# A minibinder on the edge of a RibD sheet

The binder covers a patch of β-strands and adjoining loops on the riboflavin biosynthesis protein RibD from Sphingomonadaceae. The patch offers hydrophobic side chains, exposed backbone groups and several acidic residues. The 69-residue binder meets it with an N-terminal loop and two helices.

Target sequence: MGRMIVEAATSIDGYWVDAEGVSVFPIDAQRRARMVARLSQSCGAVVMSAKAFAAAGEPDWYADNYELQVPIFVVTERVPVPAPRENARLRFHFLPDFASALAAAEREAGDKAVLVIGGARTVTAALSTGRTDEIWLHVMARTLGRGAPLFDEDMPFADYFVSEMENTPSAVHMRLERRCQA

Starting binder: MIRPKNVKNRKDYLEFLEQLAEEFLDQLSDAYEEAIENGFGDDPIARFLIRQEMLLRRILRAIRRAKRR

Backbone model:
């Protein structure tokens, strides 16, 4: 079974969505952060929250534009209508809970990594499994002042160490890796 | 290597982020000084390091402002 990577974004002041409910997640982060682009090529499946899915603005955007051309498992109780455009590699699966979506993504990915993209609830669910190998955090060079906080649940960062950092004009990007523990 | 504490809320996050930014800034400053000492003051690496430092100082100021709210 491959690695589980949890990826999240926040404003400098800790909000993952703005007052209008729009996620700060940098849909194009891979093009600007070398470590993300290099690691994402070993990814076999993506799990994302409904809000992360909506960050593209257009559901059809993924098939032509998303860097990770792999199956995508969206945690939602509402299947979108019309169905998003797909291709031979990028296909959507809509599942009602995180556990079901993760299990399906792990089966699809095999030995490749599963990338879990937050929402605060989805990040918390992934970290609660105790199986998250890496946390990728993007701190966007924006201050929102209000919004939905990313950090309103206990994040077990003490189990990790910061292994990489990259400063781009739009964000500070960091990779936290799980420490080997007894 | 940075060993963070658990982050339970925005306050903890901002403390973690400030510490990380300060340590990264120290590393950038040290790299710049080494470049100057080795005669690379006119090399693009020196300009890159200064630009990185400037960006990070701006972010650090925003972090500190956010902590006061």
């Amino acid at each position: 079974m491959g690695r589980m990577i949890v990826e999240a974004a926040t404003s400098i002041d800790g909000y993952w969505v703005d007052a209008e409910g729009v996620s700060v997640f940098p849909i194009d982060a891979q093009r600007r952060a070398r470590m993300v682009a290099r690691l994402s090529q070993s990814c076999g499946a993506v799990v994302m929250s409904a809000k992360a899915f909506a960050a593209a603005g257009e559901p059809d955007w993924y098939a032509d534009n998303y860097e990770l051309q792999v199956p995508i498992f969206v945690v939602t109780e509402r299947v979108p209508v019309p169905a998003p455009r797909e291709n031979a590699r990028l296909r959507f699966h809509f599942l009602p809970d995180f556990a079901s979506a993760l299990a399906a993504a792990e089966r699809e990915a095999g030995d490749k990594a599963v990338l879990v993209i937050g929402g605060a609830r989805t990040v918390t669910a992934a970290l609660s499994t105790g199986r998250t190998d890496e946390i990728w955090l993007h701190v966007m060079a924006r201050t929102l002042g209000r919004g939905a906080p990313l950090f309103d649940e206990d994040m077990p960062f003490a189990d990790y160490f910061v292994s990489e950092m990259e400063n781009t004009p739009s964000a500070v990007h960091m990779r936290l890796e799980r420490r080997c523990q007894a | 290597m940075i060993r963070p504490k658990n982050v339970k809320n925005r306050k903890d996050y901002l403390e973690f982020l400030e510490q990380l930014a300060e340590e990264f800034l120290d590393q950038l400053s040290d790299a710049y000084e080494e470049a100057i000492e080795n005669g690379f003051g006119d090399d693009p690496i020196a300009r890159f390091l200064i630009r990185q430092e400037m960006l990070l100082r701006r972010i650090l100021r925003a972090i500190r402002r956010a902590k006061r709210r």

All structures and effects here are computational, with each outcome decided by a prediction rather than an assay. Each mutant is built on and compared with the template, the best design up to that point.

## Asn167 and the surface around Phe151 of the target

The first mutant is Q52S, in helix 2, where the binder's Gln52 lies against target Asn167 and hydrogen-bonds to it through both side chain and backbone. Computed binding goes down sharply. The mutant cannot be placed reliably, so its contacts are unknown, but serine is probably too short to do glutamine's job.

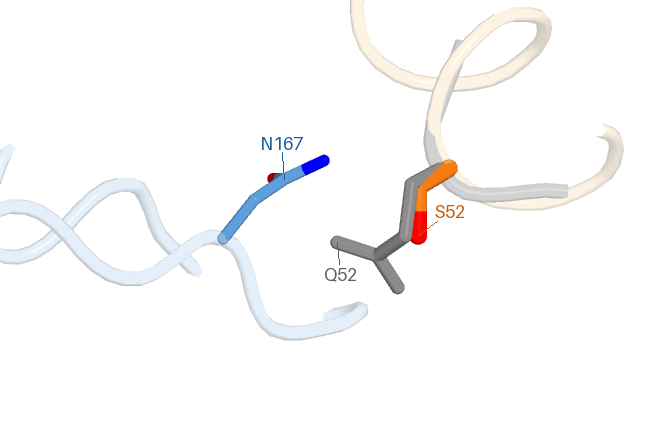
Q52S overlaid on the template's pose near Asn167, with the old side chain gray, the new one orange and target residues blue. In every panel, a dashed line is a polar contact in that particular model; some don't hold up in repeat predictions, and the text doesn't count them.

Y13W changes a helix 1 tyrosine that touches target Thr10, Ile12, Asp13, Gly14 and Phe151 and hydrogen-bonds to the backbone of Ser11 and Ile12. It is predicted to improve binding and becomes the template. Trp13 keeps Thr10, Phe151 and the bond to Ile12, and now reaches target Leu137 and Val139. The larger indole likely fills this hydrophobic pocket better.

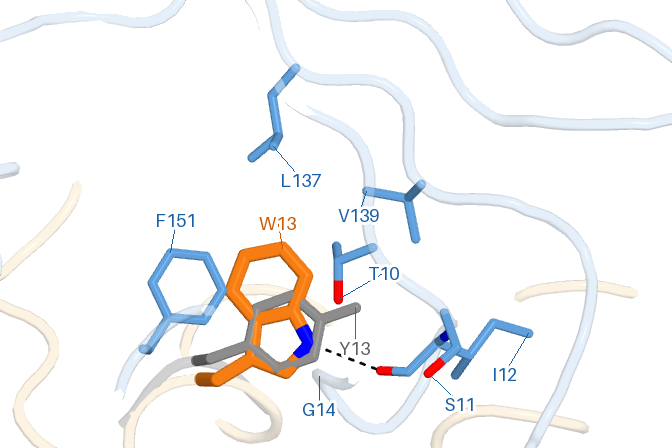
Y13W among target Thr10, Ile12, Leu137, Val139 and Phe151.

V7P/Q52S pairs the serine with a change at binder Val7, which rests on target Phe151 and Phe157 and shares a backbone hydrogen bond with Met155. The result is a large predicted loss, with no dependable binding mode. Proline lacks a backbone NH and could disrupt that bond, although Q52S alone may be explanation enough.

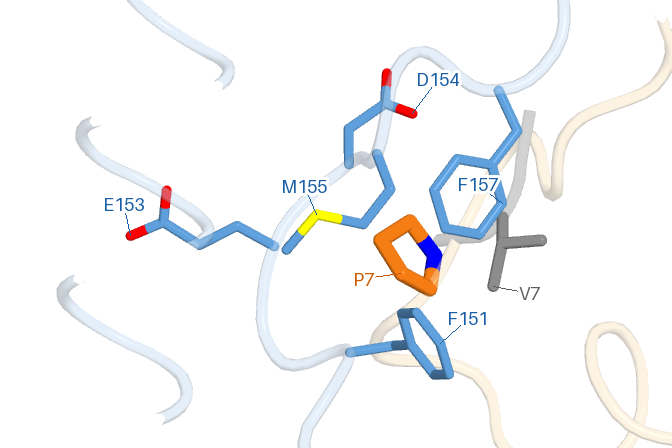
V7P overlaid on the template's pose near target Phe151, Met155 and Phe157.

## The target's Met165 strand and flanking loops

In F24Y/A62Q, the binder's original Phe24 leans on target Met165, while Ala62 only grazes Ile12 and Thr143. This mutant comes out ahead in the prediction, and both substitutions carry forward. Tyr24 keeps the Met165 contact and adds a hydrogen bond to its backbone. Gln62 settles against Ile12 and bonds to the backbone of Ala141. Either could account for the gain by giving an exposed backbone group a partner.

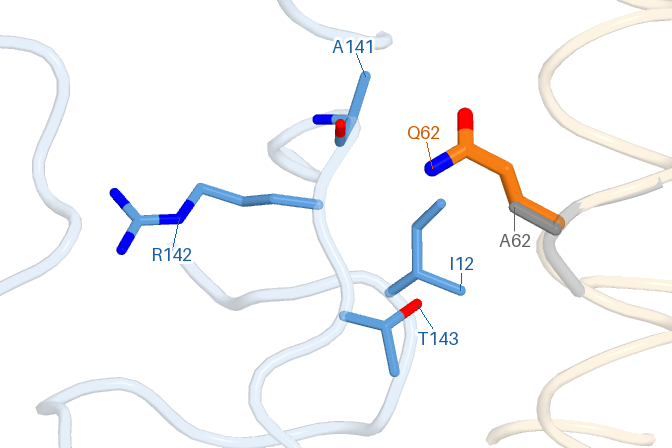
A62Q beside target Ile12, Ala141 and Thr143.

N9M/L55Y replaces binder Asn9, which skims target Phe151, and Leu55, which covers Asn167, Thr168 and Pro169. It is predicted to impair binding severely. Met9 touches Phe151 and Asp152, and Tyr55 keeps leucine's partners. However, the binder moves, and its Pro4 and Asn6 leave target Phe157 and Met155, apparently without enough in return.

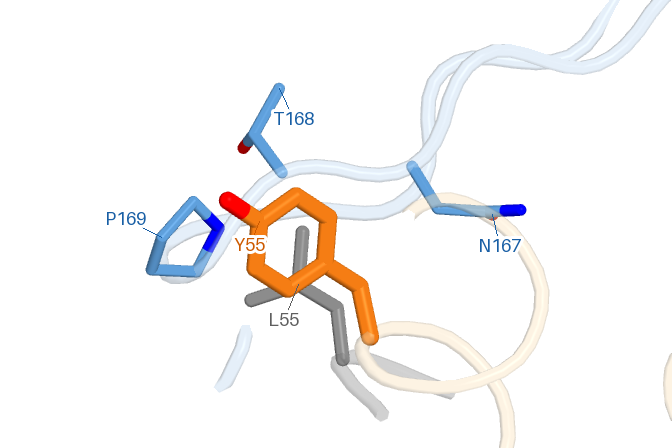
L55Y against target Asn167, Thr168 and Pro169.

N9V/L55F alters the same two binder residues, by target Phe151 and the Pro169 turn. It finishes far behind in the prediction. Val9 lands on target Asp13, Gly14 and Tyr15, and Phe55 spreads across Ala141, Asn167, Pro169, Ala171 and Val172. The binder again moves and gives up those Pro4 and Asn6 contacts, so broader coverage at one position does not guarantee a better interface.

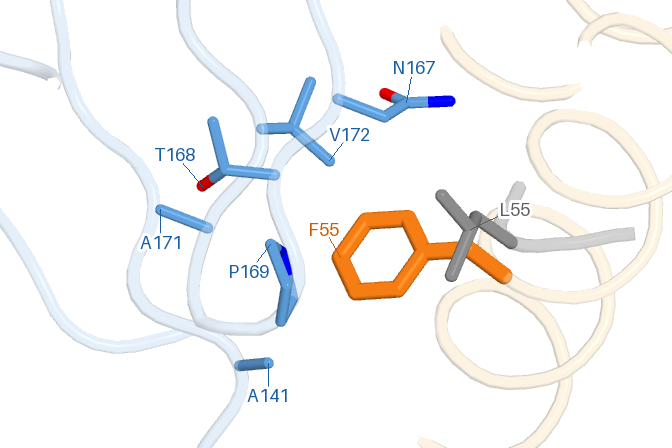
L55F near target Ala141, Asn167, Pro169 and Val172.

Y24L/F48M changes the binder tyrosine bonded to target Met165 and a phenylalanine that brushes Glu166. Computed binding drops steeply. Leu24 still touches Met165 but has no hydroxyl for its backbone, and Met48 finds no lasting partner. The missing bond is a plausible cause, though binder Leu55 also loses Asn167 and Thr168.

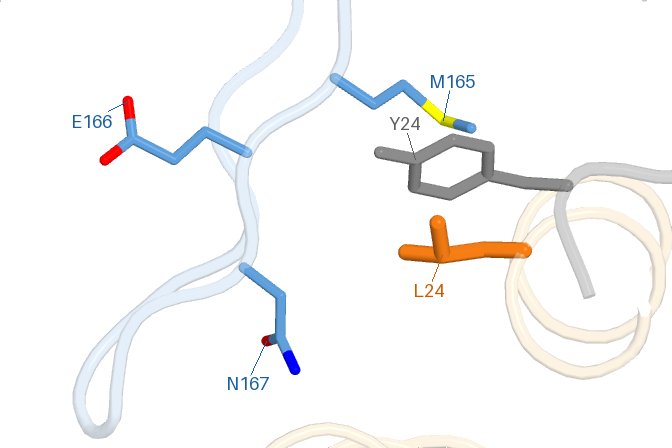
Y24L beside target Met165, Glu166 and Asn167.

## Helix 1 and the N-terminal loop of the binder

N9V on its own tests the asparagine at the rim of target Phe151. The outcome is a predicted loss. Val9 touches target Asp152, while binder Pro4, Val7 and Lys8 lose Phe157, Phe151 and Asp154, respectively. On this template, valine seems to unsettle its neighbours.

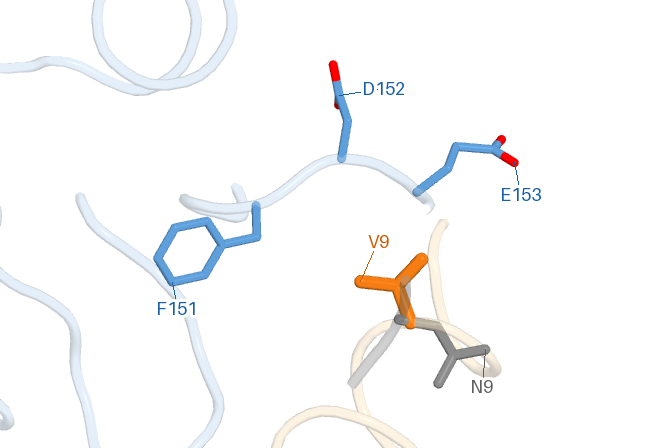
N9V near target Phe151, Asp152 and Glu153.

A21S replaces an alanine with no consistent target partner. Computed binding is essentially unchanged, and the template stays. Ser21 only brushes target Met165, so it probably has little to add.

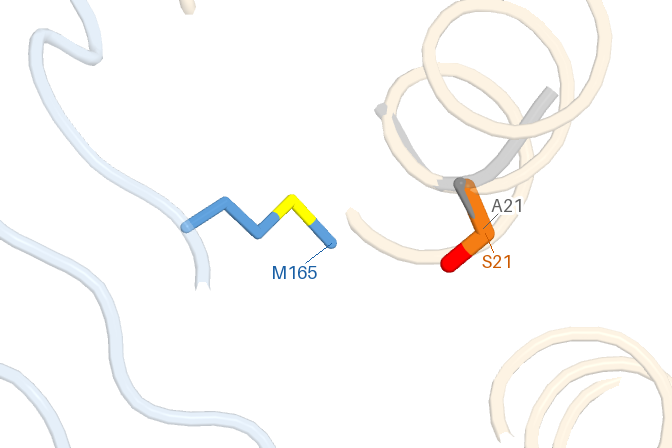
A21S next to target Met165.

L20F/Q52A changes binder Leu20, seated on target Val162, Met165 and Met174, along with Gln52, the partner of Asn167. The pair comes out behind in the prediction. Phe20 keeps leucine's contacts and adds Val172, but Ala52 makes no hydrogen bonds to Asn167, and binder Tyr24 loses its bond to Met165. These polar losses may outweigh the extra packing.

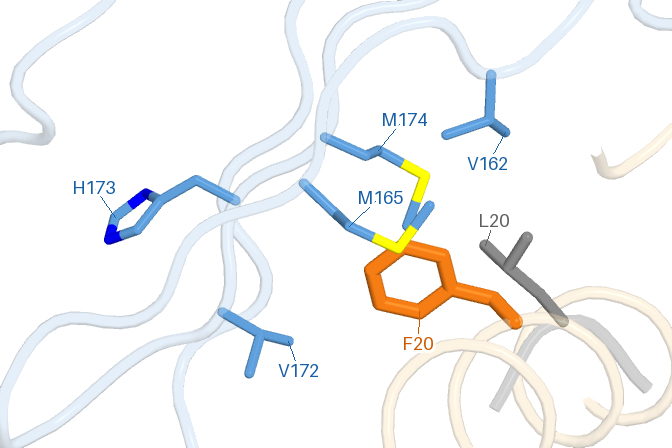
L20F among target Val162, Met165, Val172 and Met174.

In N6F/A66F, the outgoing Asn6 touches target Met155 and Pro156 and bonds to the backbone of Phe157 and Ala158, while Ala66 skims Asp13 and Thr143. The predicted loss is large, and no reliable placement emerges. A phenyl ring cannot make asparagine's hydrogen bonds, and crowding at binder position 66 may contribute too.

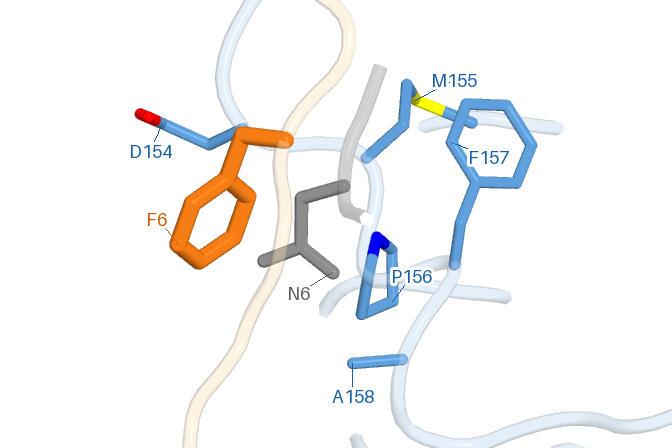
N6F near target Met155, Pro156, Phe157 and Ala158.

## Across both binder helices

V7P/K8R/L20A/Q52S replaces binder Val7 (on target Phe151, Met155 and Phe157), Lys8 (on Asp154), Leu20 (on Val162, Met165 and Met174) and Gln52 (on Asn167). Computed binding falls a long way. Pro7 and Arg8 disengage, Ala20 makes only glancing contact, and Ser52 holds Asn167 through its own backbone alone. With so much weakened at once, no single cause can be picked out.

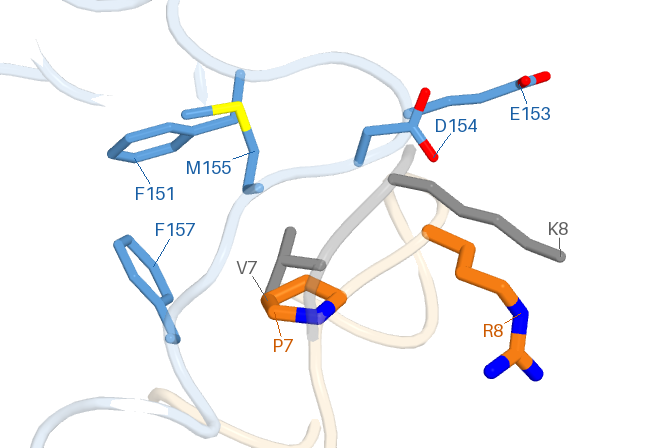
V7P and K8R near target Phe151, Asp154, Met155 and Phe157.

K5F/W13Y/Q52N/Q62L changes binder Lys5, which grazes target Phe157 and Ala158, Trp13 in its pocket, Gln52 at Asn167, and Gln62 at Ile12 and Ala141. This is predicted to impair binding greatly. Phe5 remains marginal, Tyr13 falls short of Leu137 and Val139, Asn52 keeps only part of the bonding to Asn167, and Leu62 loses the Ala141 bond. Reversing the earlier tryptophan substitution likely explains some of the loss.

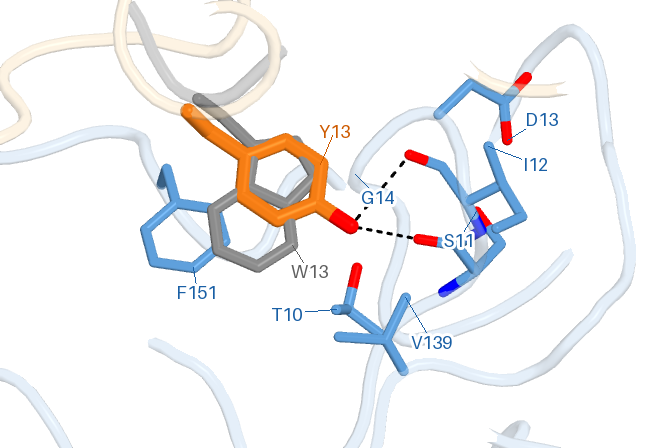
W13Y among target Thr10, Ser11, Ile12, Val139 and Phe151.

R10W/W13N/L14W/L20V involves binder Arg10, lightly touching target Asp13 and Tyr15, Trp13 in the Phe151 pocket, Leu14 on Ile12, and Leu20 on Val162, Met165 and Met174. It trails far behind in the prediction and has no trustworthy pose. A small polar asparagine would leave the pocket largely empty, though the other substitutions may share the responsibility.

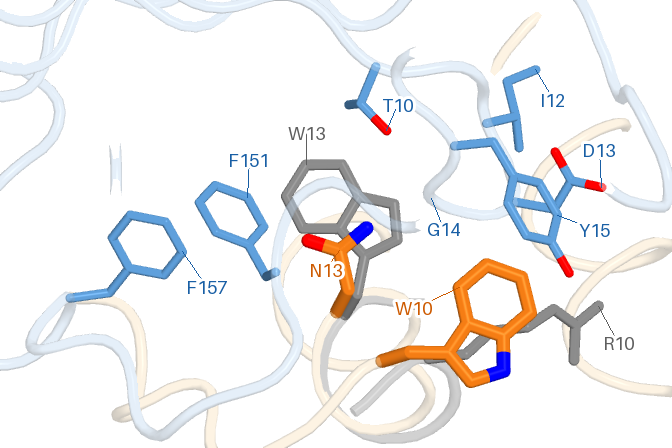
W13N and R10W near target Thr10, Ile12, Asp13, Tyr15 and Phe151.

K5I/N9V/L20A/L55F replaces the binder's lightly engaged Lys5 (by target Phe157 and Ala158) and Asn9 (by Phe151), plus Leu20 (on Val162, Met165 and Met174) and Leu55 (on Asn167 to Pro169). Computed binding goes up, and this mutant becomes the template. Ile5 lies on target Gly14, Tyr15 and Pro149, Val9 on Phe151 and Glu153, Ala20 on Met165, and Phe55 on Ala141, Asn167, Pro169 and Ala171.

The binder repositions and again gives up the Pro4 and Asn6 contacts. This time its Ile2 reaches target Ala19 and Gly147, and its Arg3 forms a backbone hydrogen bond with Gly147. N9V/L55F is a large predicted loss without the other two substitutions, so K5I, L20A or both may let the binder settle into this arrangement.

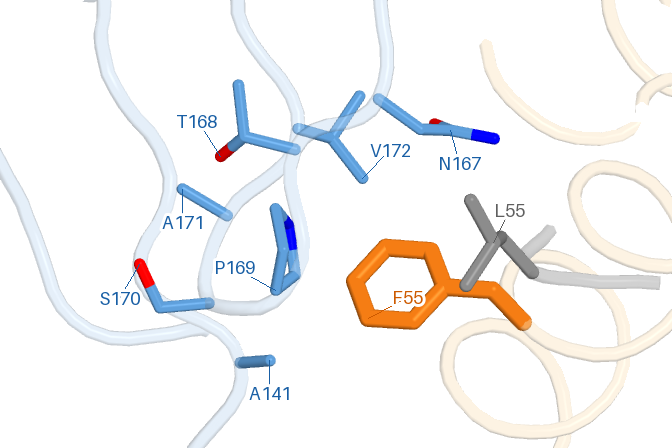
L55F beside target Ala141, Asn167, Pro169 and Ala171.

F16Y/L28E/F55Y/Q62K changes binder Phe16 (on target Phe157, Val162, Met174 and Leu176), Leu28 (brushing Asn167), Phe55 (over Ala141 and the Pro169 turn) and Gln62 (on Ile12). A heavy predicted loss follows, with no convincing placement. The added hydroxyls and charges may suit these mostly nonpolar surroundings poorly, but their effects cannot be separated.

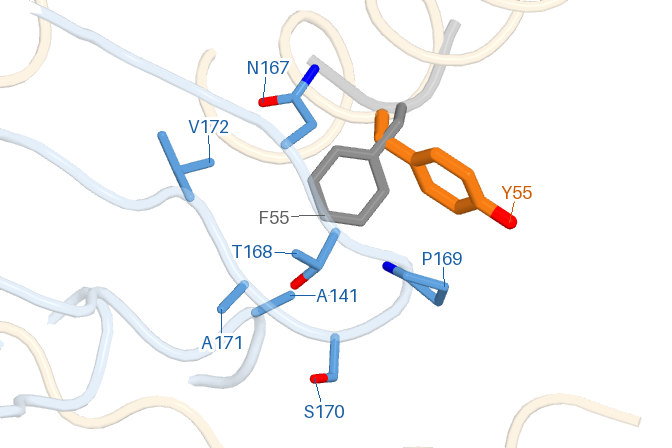
F55Y overlaid on the template's pose near target Ala141, Asn167, Pro169 and Ala171.

## The binder's C-terminus

R69F replaces the terminal arginine, which just reaches target Gly145. The prediction stays about level, and the substitution is not kept. Phe69 has no persistent partner, suggesting that this end contributes little.

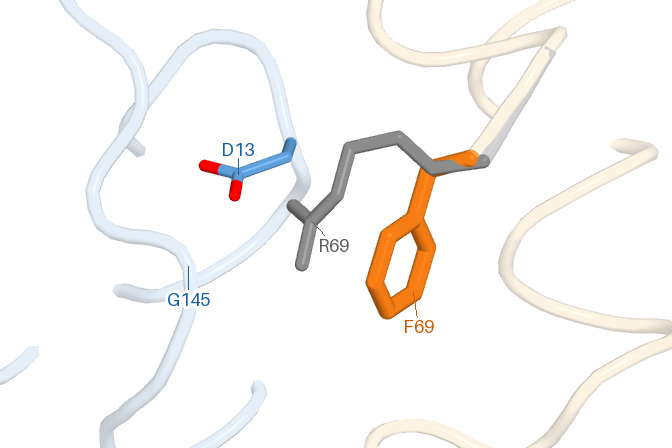
R69F near target Asp13 and Gly145.

## What this surface asks of a binder

The best design carries K5I/N9V/Y13W/L20A/F24Y/L55F/A62Q. Its modelled interface is confident, and its predicted binding is far better than that of the starting binder.

Final binder: MIRPINVKVRKDWLEFLEQAAEEYLDQLSDAYEEAIENGFGDDPIARFLIRQEMFLRRILRQIRRAKRR

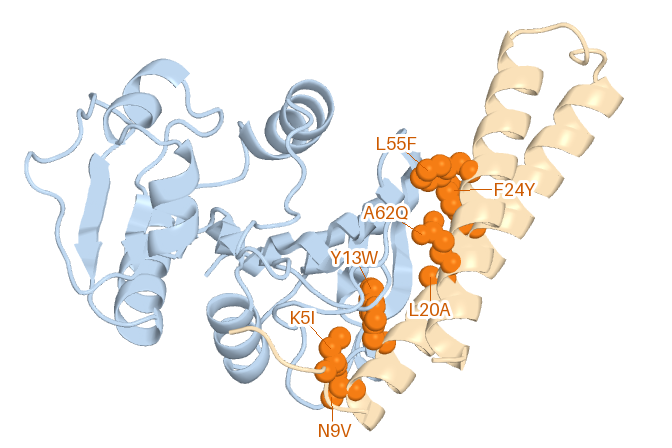
The final complex, with the target pale blue, the binder pale orange and side chains that differ from the start as orange spheres.

The predictions favor a hydrophobic center. Binder Trp13, the only substitution to give a predicted gain alone, fills the pocket of target Thr10, Leu137, Val139, Phe151 and Phe157. Beside it, binder Phe16 covers Val162, Met174 and Leu176, while binder Leu17, Ile59, Gln62 and Ile63 surround target Ile12.

Along the strand edge, they favor polar groups with enough reach: binder Gln52 for target Asn167, and Tyr24 for the Met165 backbone. Binder Ile5, Val9, Ala20 and Phe55 are supported only as a set. In that arrangement, binder Arg3 and Lys8 form salt bridges with target Asp152 and Asp154.

The predictions argue against shortening binder Gln52 or Trp13, and against adding Val9 alone or with only Phe55. Proline at binder position 7, leucine at 24 and tyrosine at 55 appear only in combinations with large predicted losses, so the case against each is less certain. The substitutions tried at peripheral binder positions 21 and 69 make little computed difference.